Edits to a minibinder against the LeuA allosteric domain

The target is a 2-isopropylmalate synthase LeuA allosteric (dimerisation) domain-containing protein from the Terrabacteria group.

Target sequence: MTYNFAFASDSAFASDSSSTAADPFAARHGKSLPAGLRAECSAMSWTEFESTYAAMSGPIRLGAWSSEKIAPGRWTFEATLGLGERIQKASATSTGAISAMTSMLHDAGISLEILSFHQHQIGHRTATFIFTECDGRRSWAMGIAESSTESSLRAMTSAANRFSH

Starting binder sequence: QEDFDESEEFRRIRRAMRELLMELLERKNGSEIDEDNEDWQEAEEILDAFRAGEVNEAFDKFVRFIERLQ

All structures and binding outcomes here come from computation, not experiment.

The first candidate changes binder Asp34 to Pro, which is predicted to be a strongly affinity-reducing edit. Asp34 lies in the loop after the first helix and only grazes target His118. The variant cannot be placed reliably on the target. So slight a contact hardly explains this, but proline may force an unsuitable shape on the loop. The starting design remains the current lead.

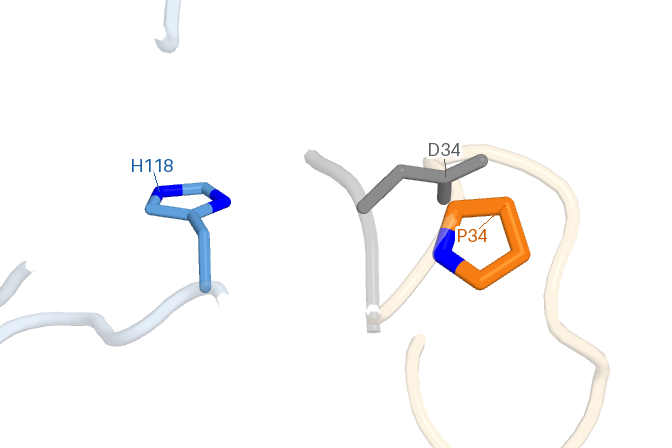
Asp34 to Pro, overlaid on the earlier pose near target His118, with the old side chain gray, the new one orange and target residues blue. Dashes in these pictures mark polar contacts in a single prediction; only those that persist from model to model count as bonds in the text.

With Glu32 to Gly, in the same loop, affinity is estimated to be far lower than that of the current lead. Glu32 forms a salt bridge with target Lys31, rests against His120, and hydrogen-bonds to His120 and the Gln121 backbone. The variant has no dependable pose, plausibly because glycine removes the charged side chain and loosens the loop.

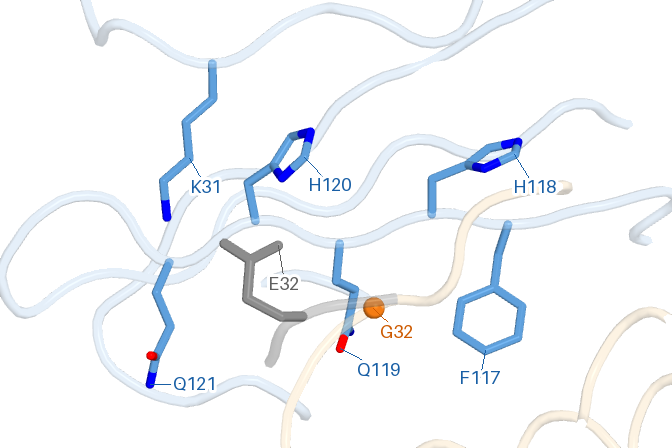
Glu32 to Gly, overlaid on the earlier pose, with target Lys31, His120 and Gln121.

Arg27 to Met gives a binder expected to be much looser than the current lead. From the first helix, Arg27 lies against target Trp75 and hydrogen-bonds to the Thr95 backbone. No convincing complex emerges with methionine, whose side chain can neither donate that bond nor offer a positive charge to the aromatic ring.

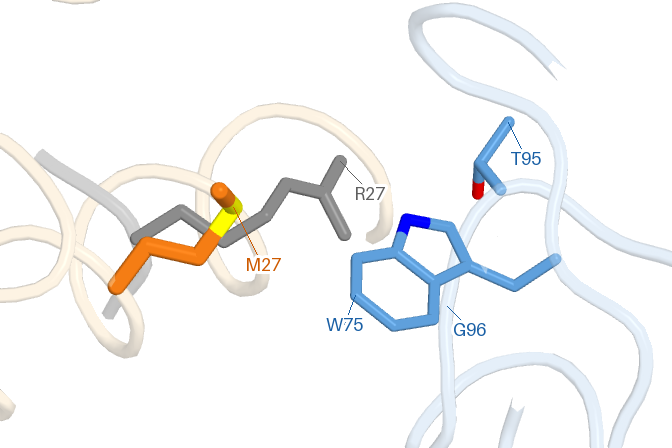
Arg27 to Met, with target Trp75, Thr95 and Gly96.

Introducing Ser31 to Gly into the binder's loop greatly raises its predicted affinity. Ser31 shares a backbone hydrogen bond with target His120 and both touches and hydrogen-bonds to Gln121, whereas Gly31 makes no lasting contact. The pose shifts: binder Glu19 and Glu23 gain contacts with target Ser99, and Glu23 settles against target Thr95. Binder Arg14 loses its salt bridge with target Glu113, while binder Arg18 and Met22 leave target Leu115 and Ser152, respectively. Glycine's flexibility may let the first helix seat better. This candidate becomes the current lead.

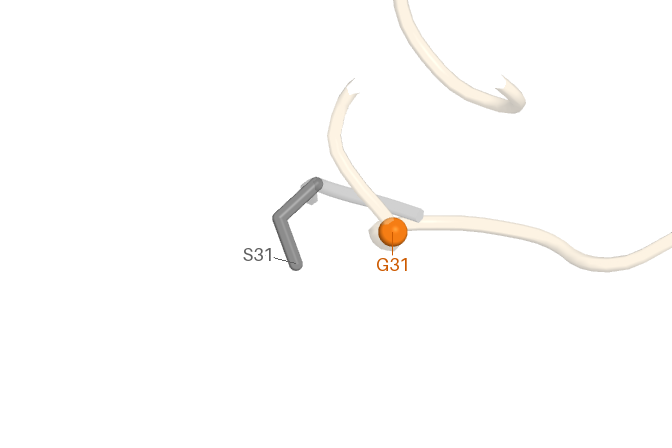
Ser31 to Gly, with the old binder overlaid on the new pose and no target residue near enough to draw.

In the complex, Arg27 to Glu is predicted to be an affinity-reducing edit. The binder adopts a different pose, in which Glu27 touches target Met1 in place of Trp75 and Thr95. Since neutral and acidic replacements both fare worse, this site probably favors arginine's positive charge, its hydrogen-bond donors, or both.

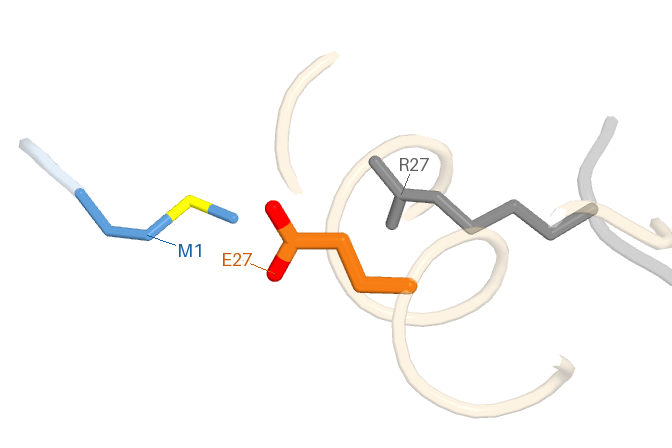
Arg27 to Glu, with the old binder overlaid on the new pose, beside target Met1.

For Glu26 to Asp, in the first helix, estimated affinity is lower than that of the current lead. Glu26 lies against target Ile98, Ser148 and Thr149 and hydrogen-bonds to Ser152, while its backbone bonds to Ser148. The shorter aspartate keeps those bonds and adds one to target Gln119, but gives up the packing. Binder Glu23 also loses contacts with target Thr95 and Gly96, and new packing by binder Leu21 and Met22 apparently does not compensate.

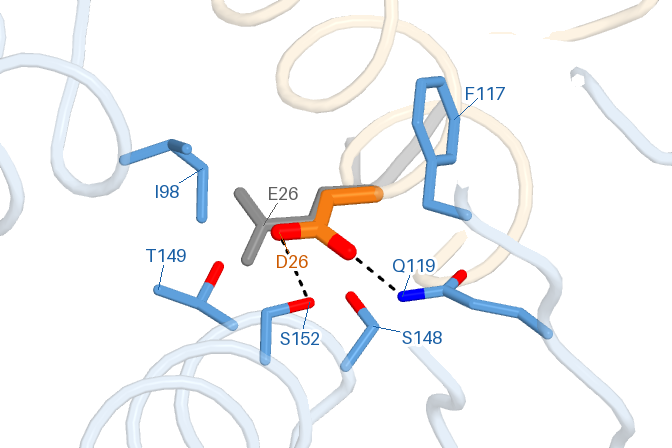
Glu26 to Asp, with target Ile98, Gln119, Ser148, Thr149 and Ser152.

Glu26 to Ser yields a binder predicted to be on par with the current lead, and is not kept. Ser26 bonds only to target Ser148, through both side chain and backbone. Binder Glu23 suffers the same losses as with Asp26, but gains a bond to the target's Ala97 backbone. Lost packing alone therefore cannot explain the aspartate result. A charge held close to the helix may be harder to accommodate than a small neutral group.

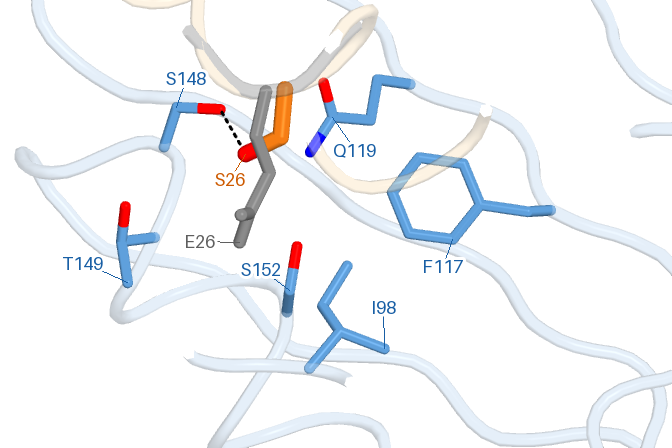
Glu26 to Ser, with target Ile98, Ser148, Thr149 and Ser152.

Introducing Glu6 to Asp together with Leu21 to Met lowers the modelled affinity. Binder position 6, in a loop, has no persistent target contact in either form, and position 21, in the first helix, meets target Phe7 with either side chain. The contacts do not explain the decline, and neither edit can be singled out.

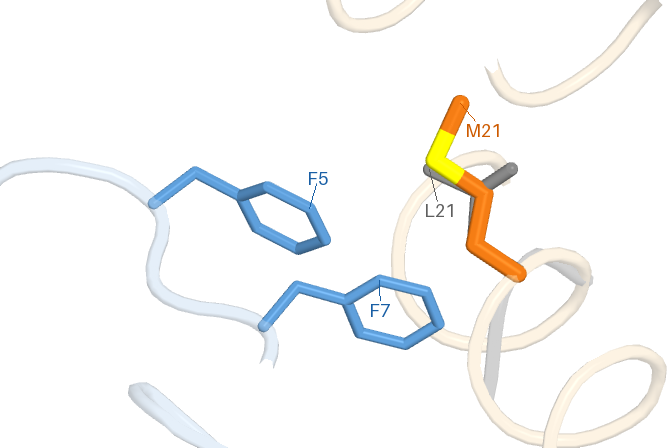
Leu21 to Met, with target Phe5 and Phe7.

Glu23 to Asp combined with Glu26 to Gln is computed to be an affinity-enhancing change. Binder Asp23 retains the glutamate's packing and its hydrogen bonds to target Thr95 and Ser99 and to the backbone of Gly96, Ile98 and Ser99, and adds one to the Ala97 backbone. A target helix begins here, and its exposed amide groups suit a carboxylate. Binder Gln26 gives up the bond to target Ser152 and the packing against Ser148, but reaches Phe117 and gains side-chain bonds to Ser148 and Thr149. Binder Leu69 also meets target Pro72. Either edit or both may be responsible, and both join Gly31 in the current lead.

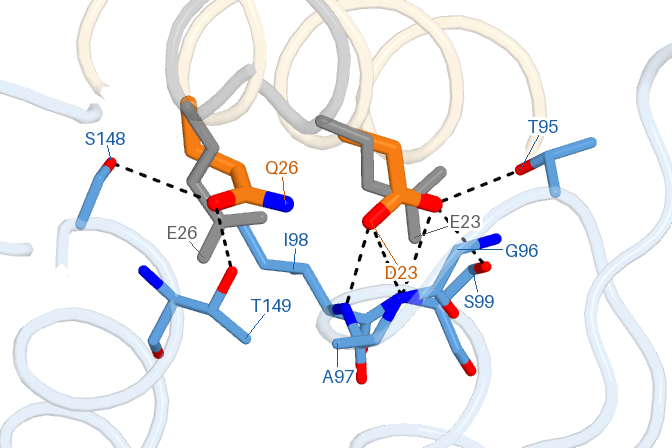
Glu23 to Asp and Glu26 to Gln, with target Thr95 through Ser99, Ser148 and Thr149.

With Trp40 to Tyr and Val63 to Ala, affinity is estimated to be close to that of the current lead. These positions lie in the binder's second and third helices. Although Trp40 touches target Ser116 and Phe117 in the starting design, neither position now holds a stable contact before or after editing, which fits the neutral outcome. Neither edit is carried forward.

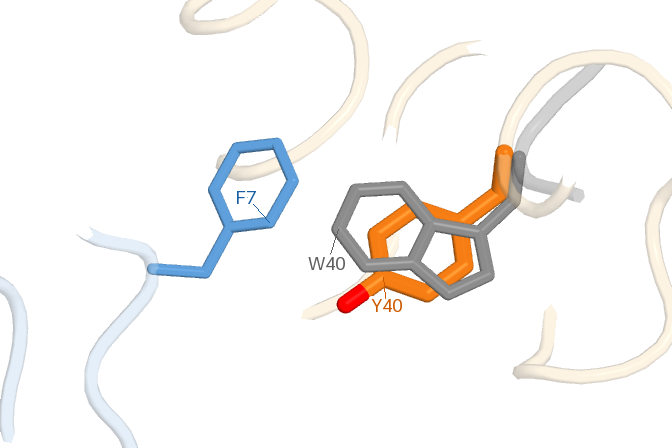
Trp40 to Tyr, with target Phe7.

Arg15 to Tyr produces a binder expected to be looser than the current lead. Arg15, in the first helix, lies along target Glu113 and forms a salt bridge with it. Tyrosine still touches target Glu113, reaches Thr102 and hydrogen-bonds to the Leu112 backbone, while binder Leu47 loses target Phe5. The charge pair appears to be worth more than the added contacts.

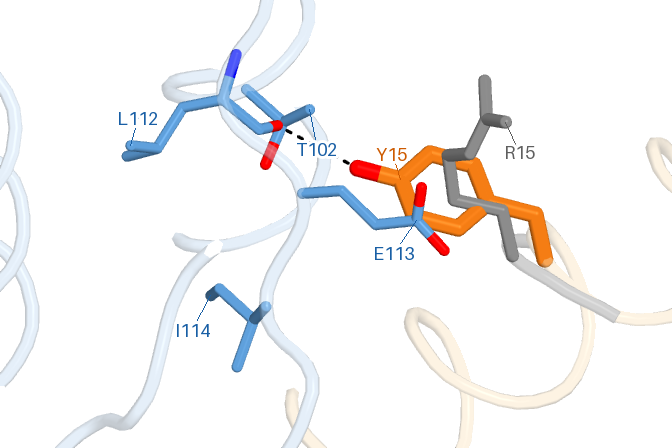
Arg15 to Tyr, with target Thr102, Leu112, Glu113 and Ile114.

Introducing Met22 to Leu along with Trp40 to Tyr lowers predicted affinity. Binder Met22 reaches from the first helix into a hydrophobic patch of target Phe5, Ile98, Ile114 and Phe117. Leucine keeps all but Phe5, and binder Tyr40 again makes no lasting contact. Binder Asp23 stops packing against target Ile98, and binder Gln26 trades contacts at target Phe117 and Thr149 for others at Gln119 and Ser148. Because Tyr40 is tolerated in the earlier pair, the shorter, branched leucine is the likelier cause, though it is not tested alone.

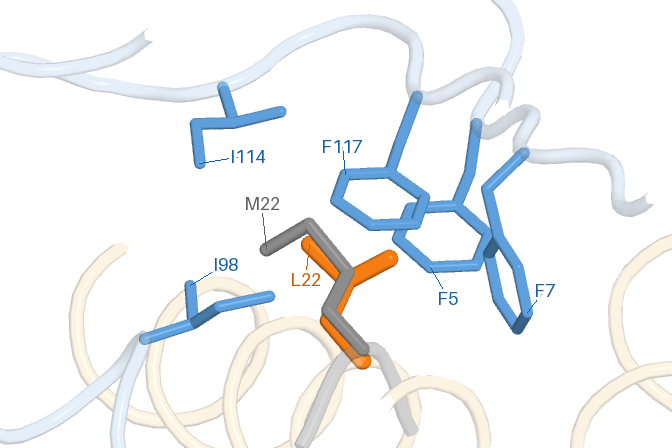
Met22 to Leu, with target Phe5, Phe7, Ile98, Ile114 and Phe117.

Arg15 to Lys with Asp23 to His is predicted to be a strongly affinity-reducing change. The original residues pair with target Glu113 and the Thr95 to Ser99 segment, respectively, and the variant has no reliable placement. Lysine preserves the positive charge, whereas histidine puts a bulky ring where a carboxylate accepts backbone hydrogen bonds. Chemistry thus points to His23, but the two effects are not separated.

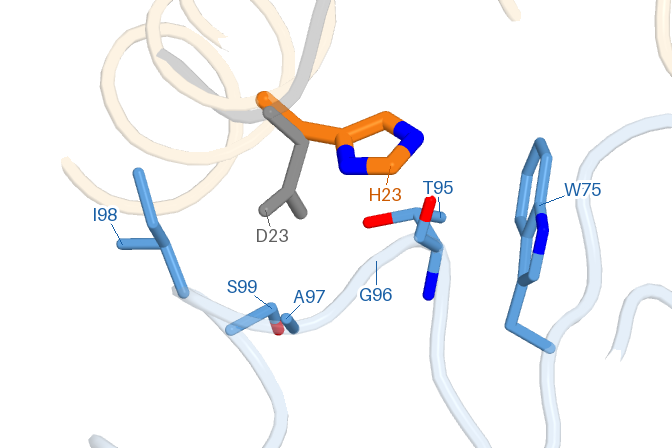
Asp23 to His, with target Trp75 and Thr95 through Ser99.

For Gln26 to Arg with Arg51 to Tyr, estimated affinity falls below that of the current lead. Binder Arg26 stays against target Ile98 and Thr149 but loses Phe117 and part of glutamine's hydrogen bonding. In the second helix, binder Tyr51 reaches target Phe5 and Ala6, where arginine has no stable contact. Binder Asp23 loses its bonds to target Thr95 and Ser99, a disturbance that may outweigh the gains and could stem from either edit.

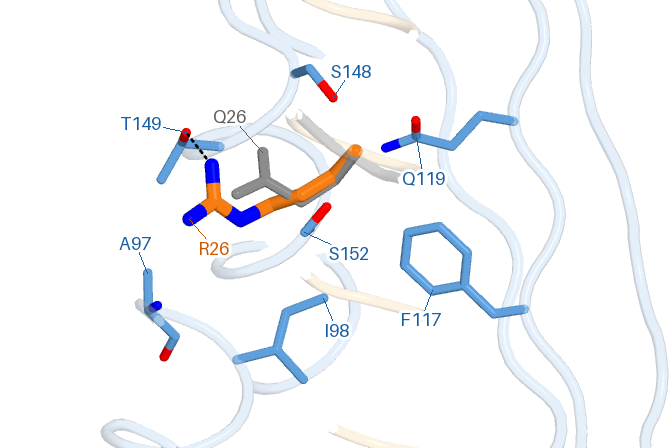
Gln26 to Arg, with target Ile98, Phe117, Ser148 and Thr149.

Glu35 to Asp leaves the binder's predicted affinity on par with the current lead. Neither side chain at this loop position engages the target consistently. New contacts from binder Phe10 to target Tyr3 and from binder Met22 to target Phe7 bring no evident benefit, and the edit is not kept.

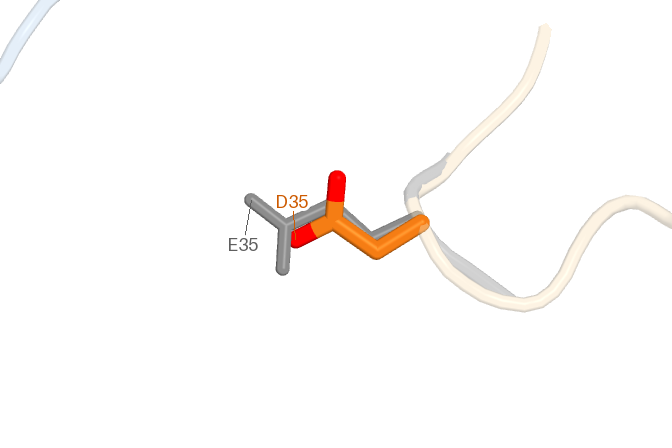
Glu35 to Asp, with no target residue near enough to draw.

Introducing Leu20 to Ile into the first helix lowers the computed affinity. Both side chains rest against target Thr95. Binder Gln26 gains packing against target Ser148, while binder Leu69 loses target Pro72. Isoleucine branches closer to the backbone and may fit less well in this helix.

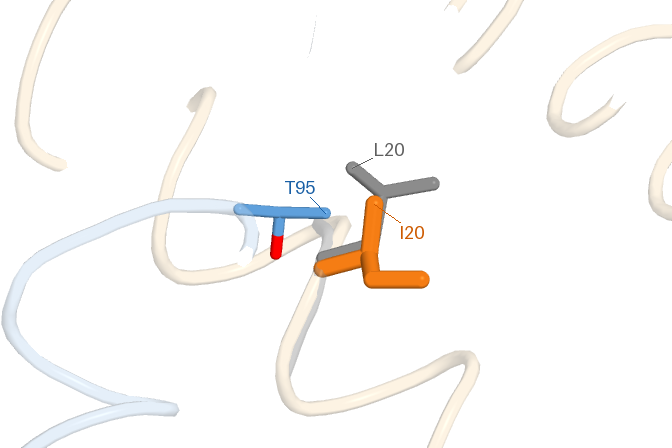
Leu20 to Ile, with target Thr95.

In the complex, Leu20 to His is predicted to be a strongly affinity-reducing edit. Histidine also touches target Thr95, but binder Gln26 loses its packing against target Phe117 and its bonds to Thr149. New contacts with target Tyr3, Asn4 and Ser152 do not appear to compensate. As both replacements preserve the local contact, leucine's shape and nonpolar character may matter mainly for positioning the rest of the binder.

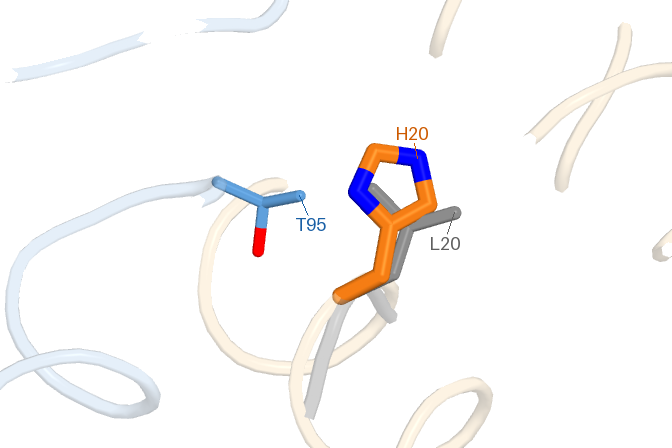
Leu20 to His, with target Thr95.

The best design overall carries Ser31 to Gly, Glu23 to Asp and Glu26 to Gln. Its interface is modelled with confidence, and its predicted binding is far better than that of the starting design.

Final binder sequence: QEDFDESEEFRRIRRAMRELLMDLLQRKNGGEIDEDNEDWQEAEEILDAFRAGEVNEAFDKFVRFIERLQ

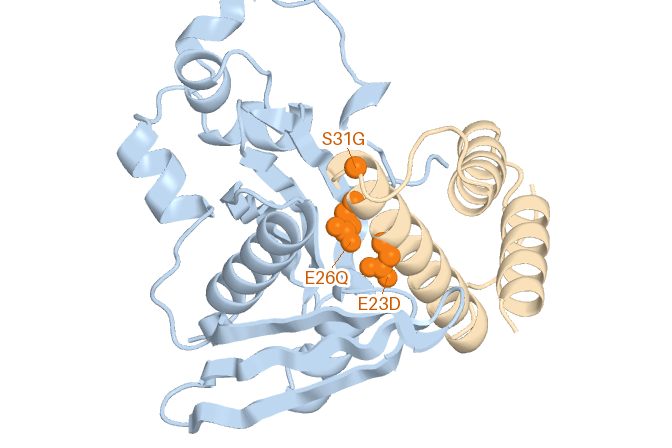
The whole final complex, with the target pale blue, the binder pale orange and side chains that differ from the start as orange spheres.

The predictions favor a binder whose first helix carries the interface. At binder position 23 they favor a carboxylate facing the target's Thr95 to Ser99 segment, with the best result from Asp23 paired with Gln26, whose neutral amide bonds to target Ser148 and Thr149. Nonpolar binder residues Leu21, Met22 and Leu25 cover the patch formed by target Phe5, Phe7, Ile98, Ile114 and Phe117. Around this patch, the models favor binder Arg15 opposite target Glu113, binder Arg27 against target Trp75, and binder Leu20 beside target Thr95. Binder Arg18 and Glu19 add polar contacts with target Glu113 and Thr102, although no candidate varies them. In the binder's loop, glycine is strongly preferred to serine at position 31 despite making no lasting contact.

The predictions disfavor Met or Glu at binder position 27, Ile or His at 20, Tyr at 15 and Asp at 26, as well as Gly32 or Pro34 in the starting loop. His23, Leu22, Arg26 and Met21 are suspect, but each appears only alongside another edit. Additional contacts do not by themselves improve predicted affinity, and the models tend to favor designs that preserve the first helix's charge pairs, hydrogen bonds and hydrophobic fit together.